The starting design was a 123-residue nanobody (VHH) directed at a DUF6894 family protein from Hyphomicrobiales. All structures and outcomes here came from computer prediction, and none was measured at the bench.

Target, possibly a single domain of the protein: MSRYFFNMVDGISISDPEGREFAGDLDGLRVEAIKDARQLISDAARSGSDISDRRFEICDEQGRLVLIVNFTEALDPEPQRPAVAAVHRR

Starting nanobody: QVQLQESGGGLVQAGGSLRLSCTASGRTFVLTSTGWFRQAPGKEREFVATVRWSDGSTDYADSVKGRFTISRDNAKNTVYLQMNSLKPEDTAVYYCAARLDGISRNPERYNYWGQGTQVTVSS

Predicted structure:
Amino acid sequence: MSRYFFNMVDGISISDPEGREFAGDLDGLRVEAIKDARQLISDAARSGSDISDRRFEICDEQGRLVLIVNFTEALDPEPQRPAVAAVHRR
Amino acid sequence: QVQLQESGGGLVQAGGSLRLSCTASGRTFVLTSTGWFRQAPGKEREFVATVRWSDGSTDYADSVKGRFTISRDNAKNTVYLQMNSLKPEDTAVYYCAARLDGISRNPERYNYWGQGTQVTVSS
Repeated sequence: MSRYFFNMVDGISISDPEGREFAGDLDGLRVEAIKDARQLISDAARSGSDISDRRFEICDEQGRLVLIVNFTEALDPEPQRPAVAAVHRR
Repeated sequence: QVQLQESGGGLVQAGGSLRLSCTASGRTFVLTSTGWFRQAPGKEREFVATVRWSDGSTDYADSVKGRFTISRDNAKNTVYLQMNSLKPEDTAVYYCAARLDGISRNPERYNYWGQGTQVTVSS
């Protein structure tokens, strides 16, 4: 178990003062961050707001940046293919 | 998730003062602004005041300008509404509300709401 701080960037950096405990690798941490971002996007959308231009900058207990997750990653977990294949989804 | 809890309501005579508090808990750092709305019996919920967490900038309804002051304490995750020169027309349930995306006077733009605290101003 390590504690990670999901600092949020929305023009300016906003610190996560409490953080959250997580046991797992960085791939698992990315999944957790995407779930958090998706819930926030959903809450904002219920009031007619689009906050998908935000991102998490996740730091460990030593203040080291270990992961960046753009909120847009939560909107389409299977993003569209490059323009050549844009008309088909896999 | 964010939870909001109001406190400080009560009965006060006209001309008196009250200070309301709204404490946020949970993922409070994601909030952009927090403010106050009020609802008197039989009336629609109306905007009172709001404050931006990042820089403390404020907006007030015309009916309360000069009498009410909103402020925030980032360390305590608390927003205050100092209400001076209270009038019977200020009688209402006061609701704390928090917003993820900027500031607004429109209650439908607010994402999280407290349960409300009664303010009664007697003549």

Residues are numbered sequentially along each chain, not by an antibody scheme. The nanobody sat on the target through CDR1 and CDR3. In CDR1, R27 formed a salt bridge with the target's D36 but also lay near the like charge of its R20. F29 rested against the target's F6 and S15 to P17 loop, and V30 against its M8 and L40.

CDR3 covered a target helix and the loop after it. The binder's L100 lay against D43 and A44, with a backbone hydrogen bond to the target's R54. R99 and D101 hydrogen-bonded to the target's S49, while R109, N111 and Y112 made hydrogen bonds along the helix at D43 and S47.

## Trial 1: L100H

L100H, in CDR3, made the nanobody far less likely to bind, by the model. Leucine had fitted against the target's helix at D43 and A44. With histidine, the complex could not be placed reliably, so there were no new contacts to read. A polar ring is probably a poor substitute for a branched hydrocarbon here. The starting design remained the baseline.

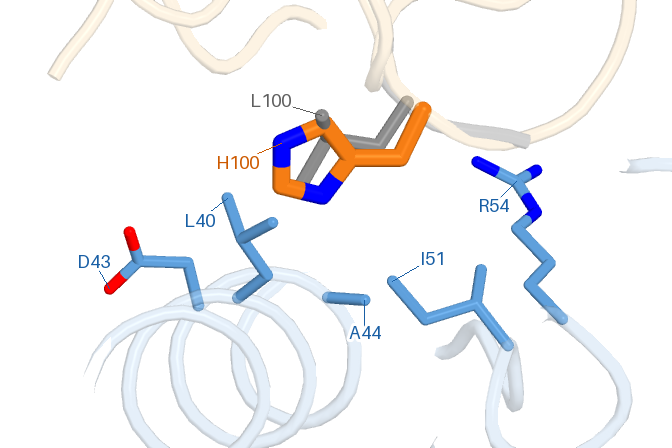
L100H, with the old side chain in gray, the new one in orange and target residues L40, D43, A44, I51 and R54 in blue. These views use one predicted model apiece and draw its polar contacts as dashes; the text follows the consensus of the predictions, so the two can differ.

## Trial 2: S54R

With S54R in CDR2, the model judged binding more likely. Serine had only grazed the target's I12, whereas arginine lay against it. Arginine has a long hydrocarbon stem beneath its charged tip, and that extra reach probably let CDR2 engage this target loop. The edit entered the baseline, so both chains now had an R54.

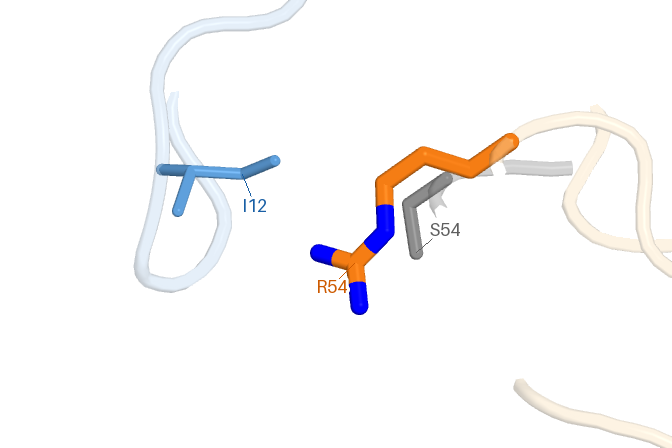
S54R beside the target's I12.

## Trial 3: N111Y

N111Y, in CDR3, left the predicted chance of binding about where it was. Asparagine had hydrogen-bonded to the target's S47 and the backbone of D43. Tyrosine instead leaned on D43 and R46 and hydrogen-bonded to R46, while the binder's D101 lost its bond to the target's S49. The gains and losses seem to have cancelled, and N111 stayed.

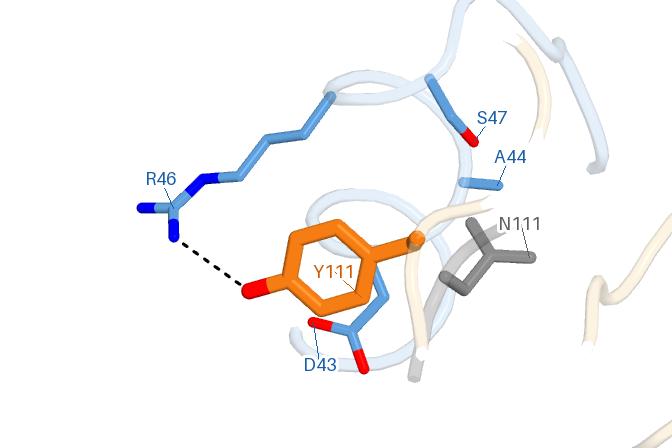
N111Y with target residues D43, A44, R46 and S47.

## Trial 4: R27W

R27W, in CDR1, gave a design that was more likely to bind, by the model. Arginine had touched the target's F6 and paired with D36, at the cost of sitting near R20. Tryptophan gave up the salt bridge and spread its ring over F6, D36, L40 and F56. Either the wider hydrophobic contact or relief from charge repulsion could explain the gain. Although the binder's Q1 lost contact with the target's Q39, W27 was carried forward.

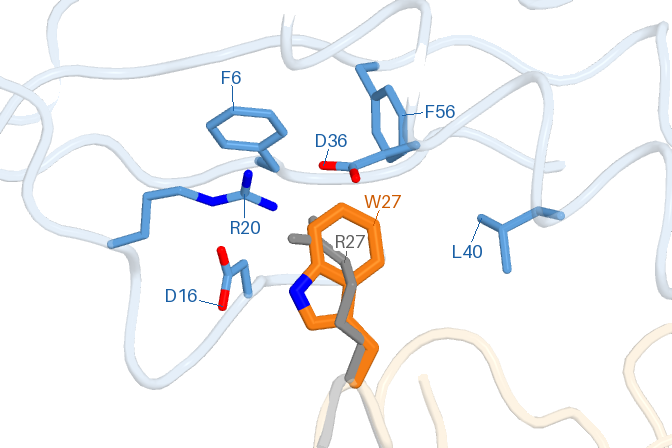
R27W among target residues F6, R20, D36, L40 and F56.

## Trial 5: T32H

The predicted likelihood of binding rose with T32H in CDR1. Threonine had scarcely reached the target's R54, but histidine hydrogen-bonded to both that residue and D10. Its ring can donate and accept hydrogen bonds, which suits a spot between an acid and a base.

Nearby, the binder's V30 gained a backbone hydrogen bond to the target's R54, and the binder's R54 formed a salt bridge with the target's D10. This polar network apparently outweighed the loss of F29's contact with the target's S15. H32 joined the baseline.

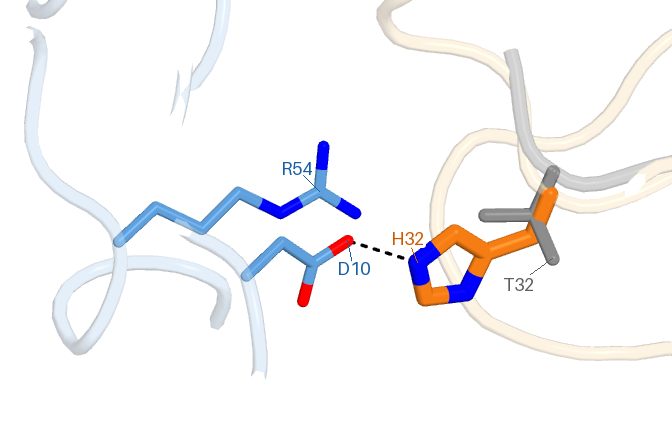
T32H with the target's D10 and R54.

## Trial 6: F29Y

F29Y, in CDR1, made no real difference to how likely the model found binding. Phenylalanine had been lying against the target's M8, I14, D16 and P17. Tyrosine kept the loop contacts and added a hydrogen bond to the backbone of F6, but no longer rested on M8. The hydroxyl was accommodated without evident benefit, and the baseline kept F29.

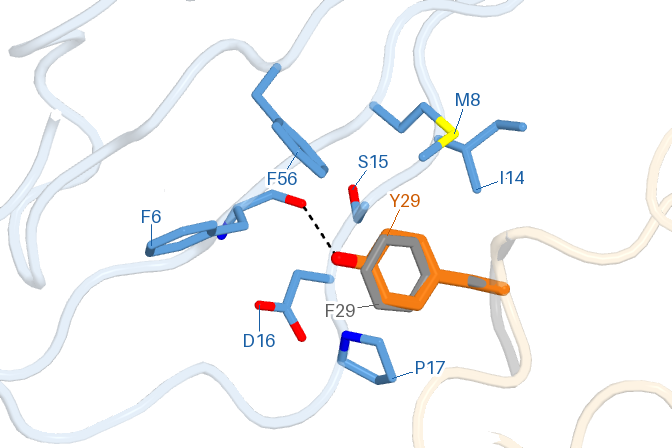
F29Y with target residues F6, M8, I14, D16 and P17.

## Trial 7: L100F and N111L

Together, L100F and N111L in CDR3 left the design much less likely to bind, by the model. No dependable pose emerged. Phenylalanine may have been too bulky for leucine's place against the target's D43 and A44, and a leucine side chain at 111 could not reproduce asparagine's hydrogen bonds to the helix. Their effects could not be separated, and neither was kept.

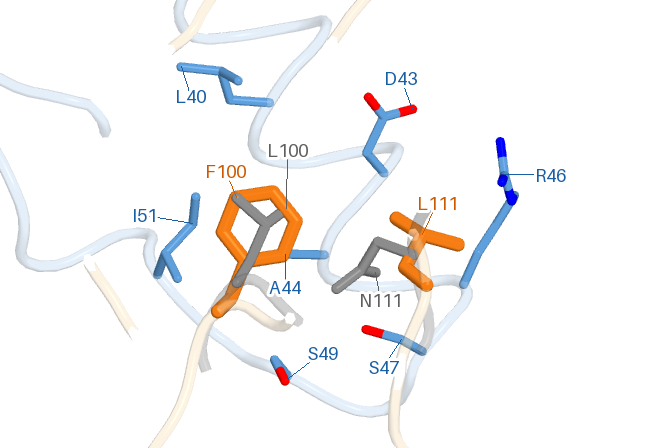
L100F and N111L near target residues L40, D43, A44, R46 and S47.

## Trial 8: R54T and L100I

Binding became far less likely in the model when R54T in CDR2 was combined with L100I in CDR3. The binder's arginine had held the target's D10 by a salt bridge and a backbone hydrogen bond, and had lain against I12. Threonine made no lasting contact. Isoleucine preserved leucine's contacts and also reached the target's I51. The visible loss was therefore in CDR2, though a cost from isoleucine's different branching could not be excluded. Both edits were dropped.

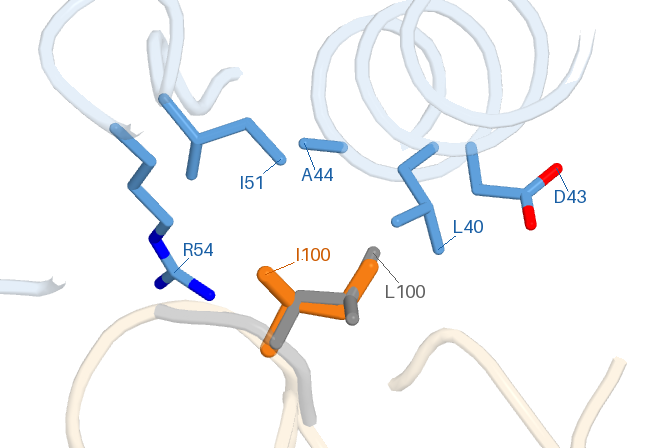
L100I with target residues L40, D43, A44, I51 and R54.

## Trial 9: L100E

L100E sharply lowered the predicted chance of binding. Leucine's fit against the target's D43 and A44 gave way to a complex with no trustworthy arrangement. Glutamate would put a negative charge beside D43 in place of a hydrophobic side chain, a plausible reason for the drop. L100 was retained.

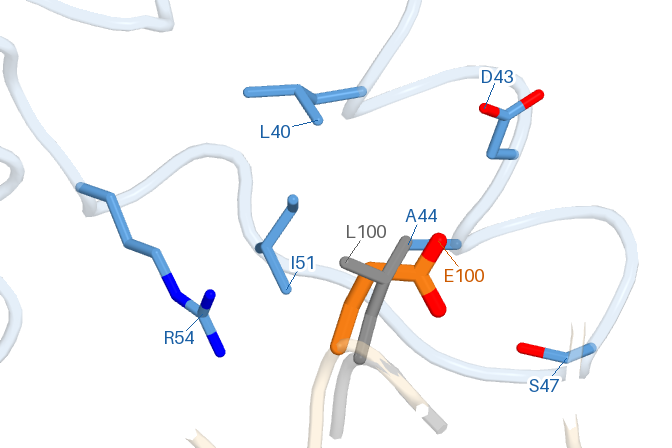
L100E near target residues L40, D43, A44, I51 and R54.

## Trial 10: F29N and H32R

The CDR1 pair F29N and H32R was about as likely to bind as the baseline, by the model. Asparagine lost the ring's contacts with the target's D16 and P17, but hydrogen-bonded to the backbones of F6 and I14 and touched M8, I14 and S15. Arginine exchanged histidine's hydrogen bonds for a salt bridge with D10, bringing its charge close to the target's R54. The binder's D101 also slipped off the target's I51. These trades may have offset one another, and neither edit was adopted.

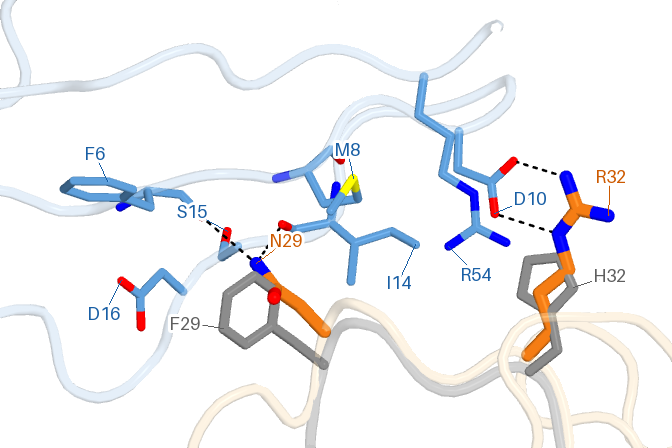
F29N and H32R with target residues F6, M8, D10, I14, S15 and R54.

## Trial 11: W27N

By the model, W27N made binding less likely. Tryptophan had covered the target's F6, D36, L40 and F56, while asparagine merely brushed R20. It was probably too short either to cover that patch or to bond with D36. The baseline kept W27.

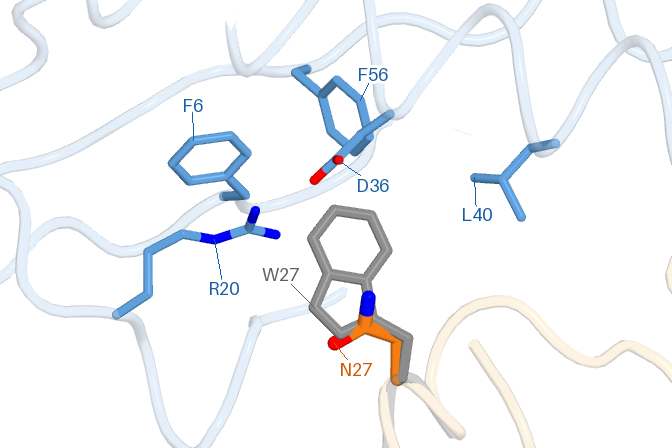
W27N with target residues F6, R20, D36, L40 and F56.

## Trial 12: F29M

After F29M, the predicted likelihood of binding was essentially unchanged. Methionine kept phenylalanine's contacts with the target's M8, I14 and D16, and traded P17 for F6. The binder's G26 gained a backbone hydrogen bond to the target's E18. A flexible chain seemed to serve about as well as a ring here, and the edit was not carried forward.

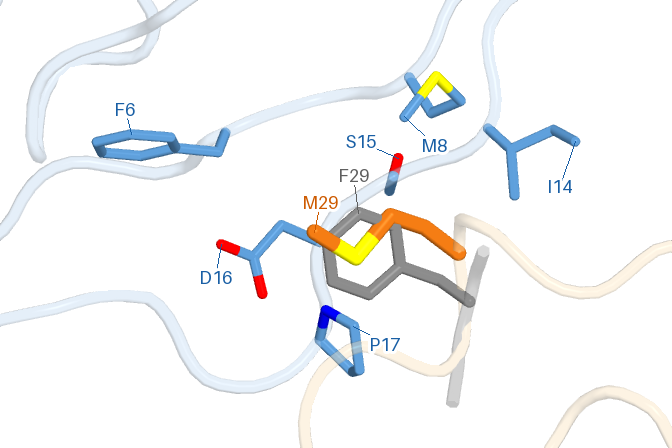
F29M with target residues F6, M8, I14, D16 and P17.

## Trial 13: L100W

The model rated the L100W variant far less likely to bind. It found no convincing way to seat the nanobody once leucine was gone from the target's D43 and A44. Tryptophan is largely hydrophobic, so this suggested that size and shape mattered at position 100 as well as polarity. The baseline was unchanged.

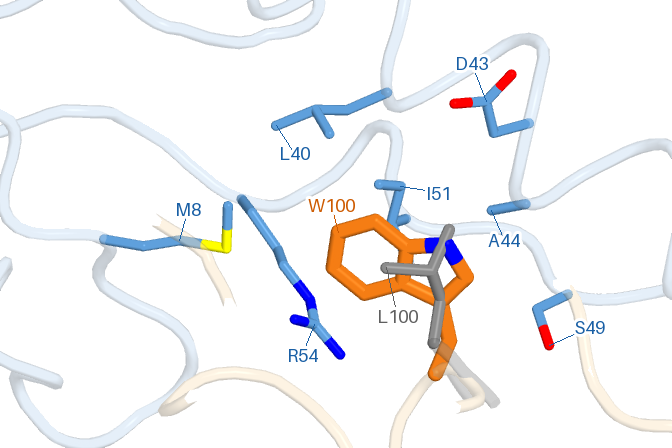
L100W near target residues M8, L40, D43, A44, I51 and R54.

## Trial 14: N111H

N111H reduced the modelled chance of binding. Histidine kept asparagine's bond to the backbone of the target's D43, added one to its side chain and leaned on D43 and R46. The binder's L100 also gained contact with L40. However, position 111 no longer bonded to the target's S47, and the binder's R109 lost its bond to that residue's backbone. Since tyrosine had given up the first of these without harm, losing both may have been the cost. N111 stayed.

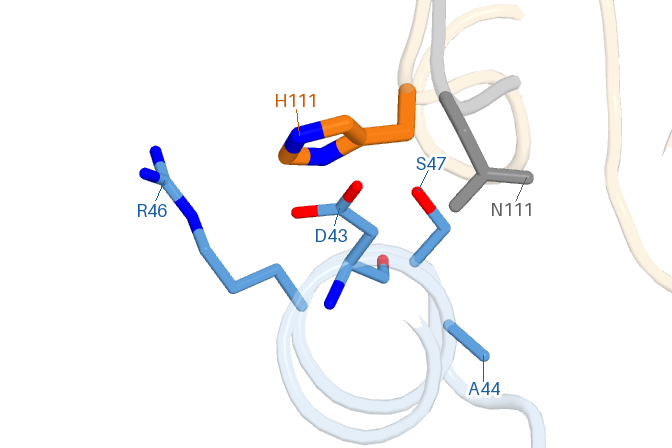
N111H with target residues D43, A44, R46 and S47.

## Trial 15: Y112Q

With Y112Q in CDR3, the nanobody was much less likely to bind, by the model. Tyrosine had both lain against the target's D43 and hydrogen-bonded to it, whereas glutamine hardly reached it. Being polar was apparently not enough without the ring's length and flat surface. The edit was discarded.

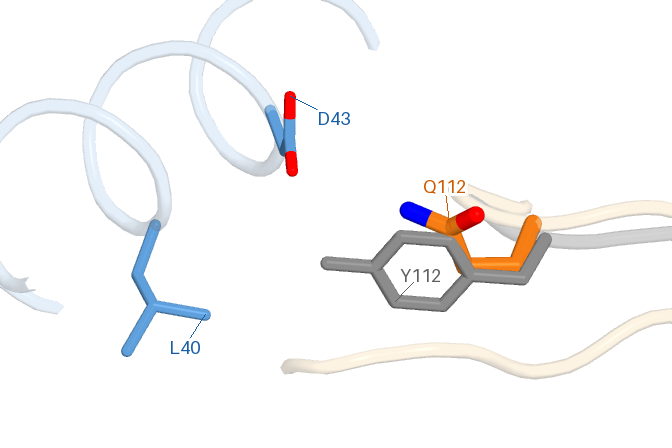
Y112Q with the target's L40 and D43.

## Trial 16: H32F and R109H

Pairing H32F in CDR1 with R109H in CDR3 cut the predicted likelihood of binding steeply. Phenylalanine rested against the target's M8, I14 and R54 but could not make histidine's hydrogen bonds to D10 and R54. Histidine at 109 only skimmed S47, where arginine had bonded to the backbones of S47 and G48.

The nanobody also shifted. Its F29 left the target's D16 and P17, and V30 left L40, which L100 now touched. Lost hydrogen bonds in either loop could have been responsible, and neither edit was kept.

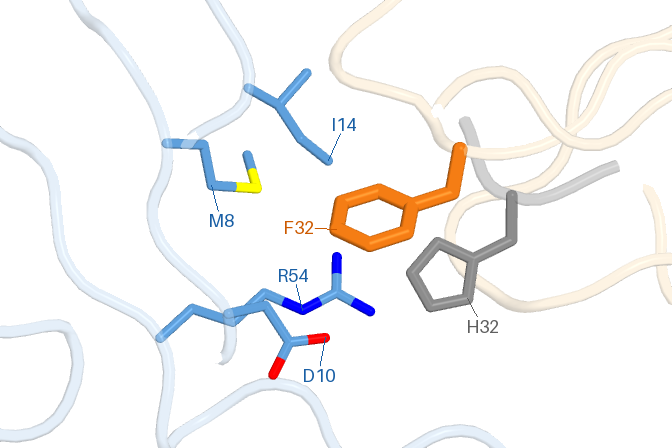
H32F with target residues M8, D10, I14 and R54.

## Trial 17: W27Q and F29Y

W27Q and F29Y, both in CDR1, made the design more likely to bind, by the model. Glutamine replaced tryptophan's broad contact with a hydrogen bond to the target's D36. It is uncharged and one carbon longer than asparagine, which may have let it reach D36 without being repelled by R20. Tyrosine kept phenylalanine's contacts with M8, I14, D16 and P17 and hydrogen-bonded to the backbone of F6.

F29Y alone had been neutral, so the gain pointed to Q27 or to the combination, although W27Q was never tried by itself. Both edits entered the baseline.

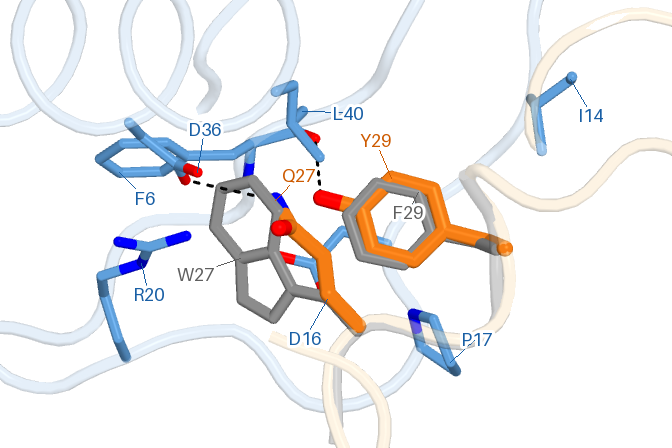
W27Q and F29Y with target residues F6, I14, D16, P17, R20 and D36.

## Trial 18: E108T

The model found binding neither more nor less likely with E108T in CDR3. Glutamate and threonine each had only a glancing contact with the target's S47, so this position seemed to contribute little. The baseline kept E108.

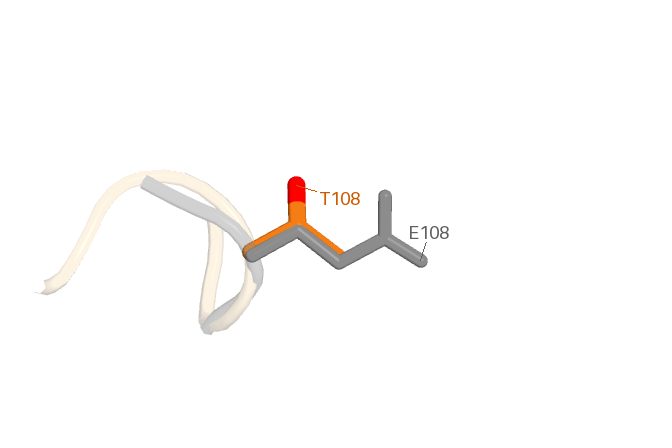
E108T, with no target residue close enough to be drawn.

## Trial 19: L100I and Y112M

L100I with Y112M, both in CDR3, was far less likely to bind than the baseline, by the model. Isoleucine kept leucine's contacts with the target's D43 and A44 and the backbone bond to its R54. Methionine lost tyrosine's hydrogen bond to D43 and nearly all contact with it. That echoed Y112Q and made position 112 the likelier cause, but isoleucine was never tested alone. Neither edit was adopted.

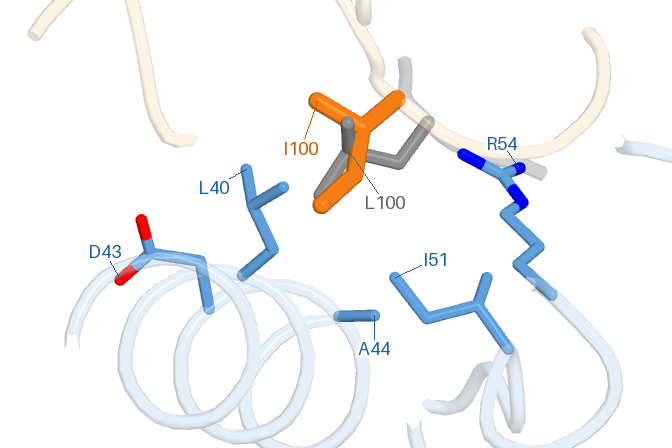
L100I beside target residues L40, D43, A44, I51 and R54.

## The final design

The best design was the one from trial 17, which differed from the start by R27Q, F29Y, T32H and S54R. By the model, it was far more likely to bind than the starting nanobody, and its interface was predicted with confidence.

Final nanobody: QVQLQESGGGLVQAGGSLRLSCTASGQTYVLHSTGWFRQAPGKEREFVATVRWRDGSTDYADSVKGRFTISRDNAKNTVYLQMNSLKPEDTAVYYCAARLDGISRNPERYNYWGQGTQVTVSS

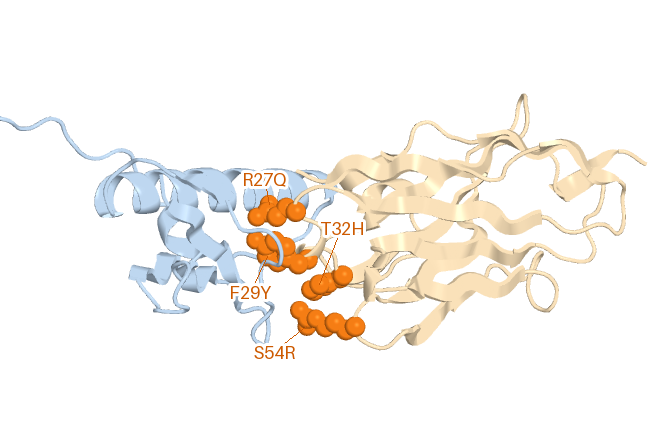
The whole final complex, with the target in pale blue, the binder in pale orange and the side chains that differ from the start as orange spheres.

## What the target wants from a binder

Along the target's helix, the predictions favored the original CDR3. Binder position 100 suited leucine against D43 and A44, and position 112 suited a tyrosine that both covered D43 and bonded to it. Asparagine at 111, or equally tyrosine, did better than histidine. R109 bonded to the backbone of the target's S47, though it was never changed alone.

The predicted gains came from CDR1 and CDR2. The model favored histidine at binder position 32, bridging the target's D10 and R54, and arginine at 54, reaching D10 and I12. At 27 it preferred an uncharged side chain long enough to reach the target's D36, either tryptophan or, best, glutamine paired with Y29. Position 29 was more forgiving, accepting phenylalanine, tyrosine or methionine.

The predictions argued against histidine, glutamate or tryptophan at 100, replacing the tyrosine at 112, and short side chains at 27 or 54. They also disfavored designs that gained surface contact while giving up the hydrogen bonds around the target's D10, R54 and S47.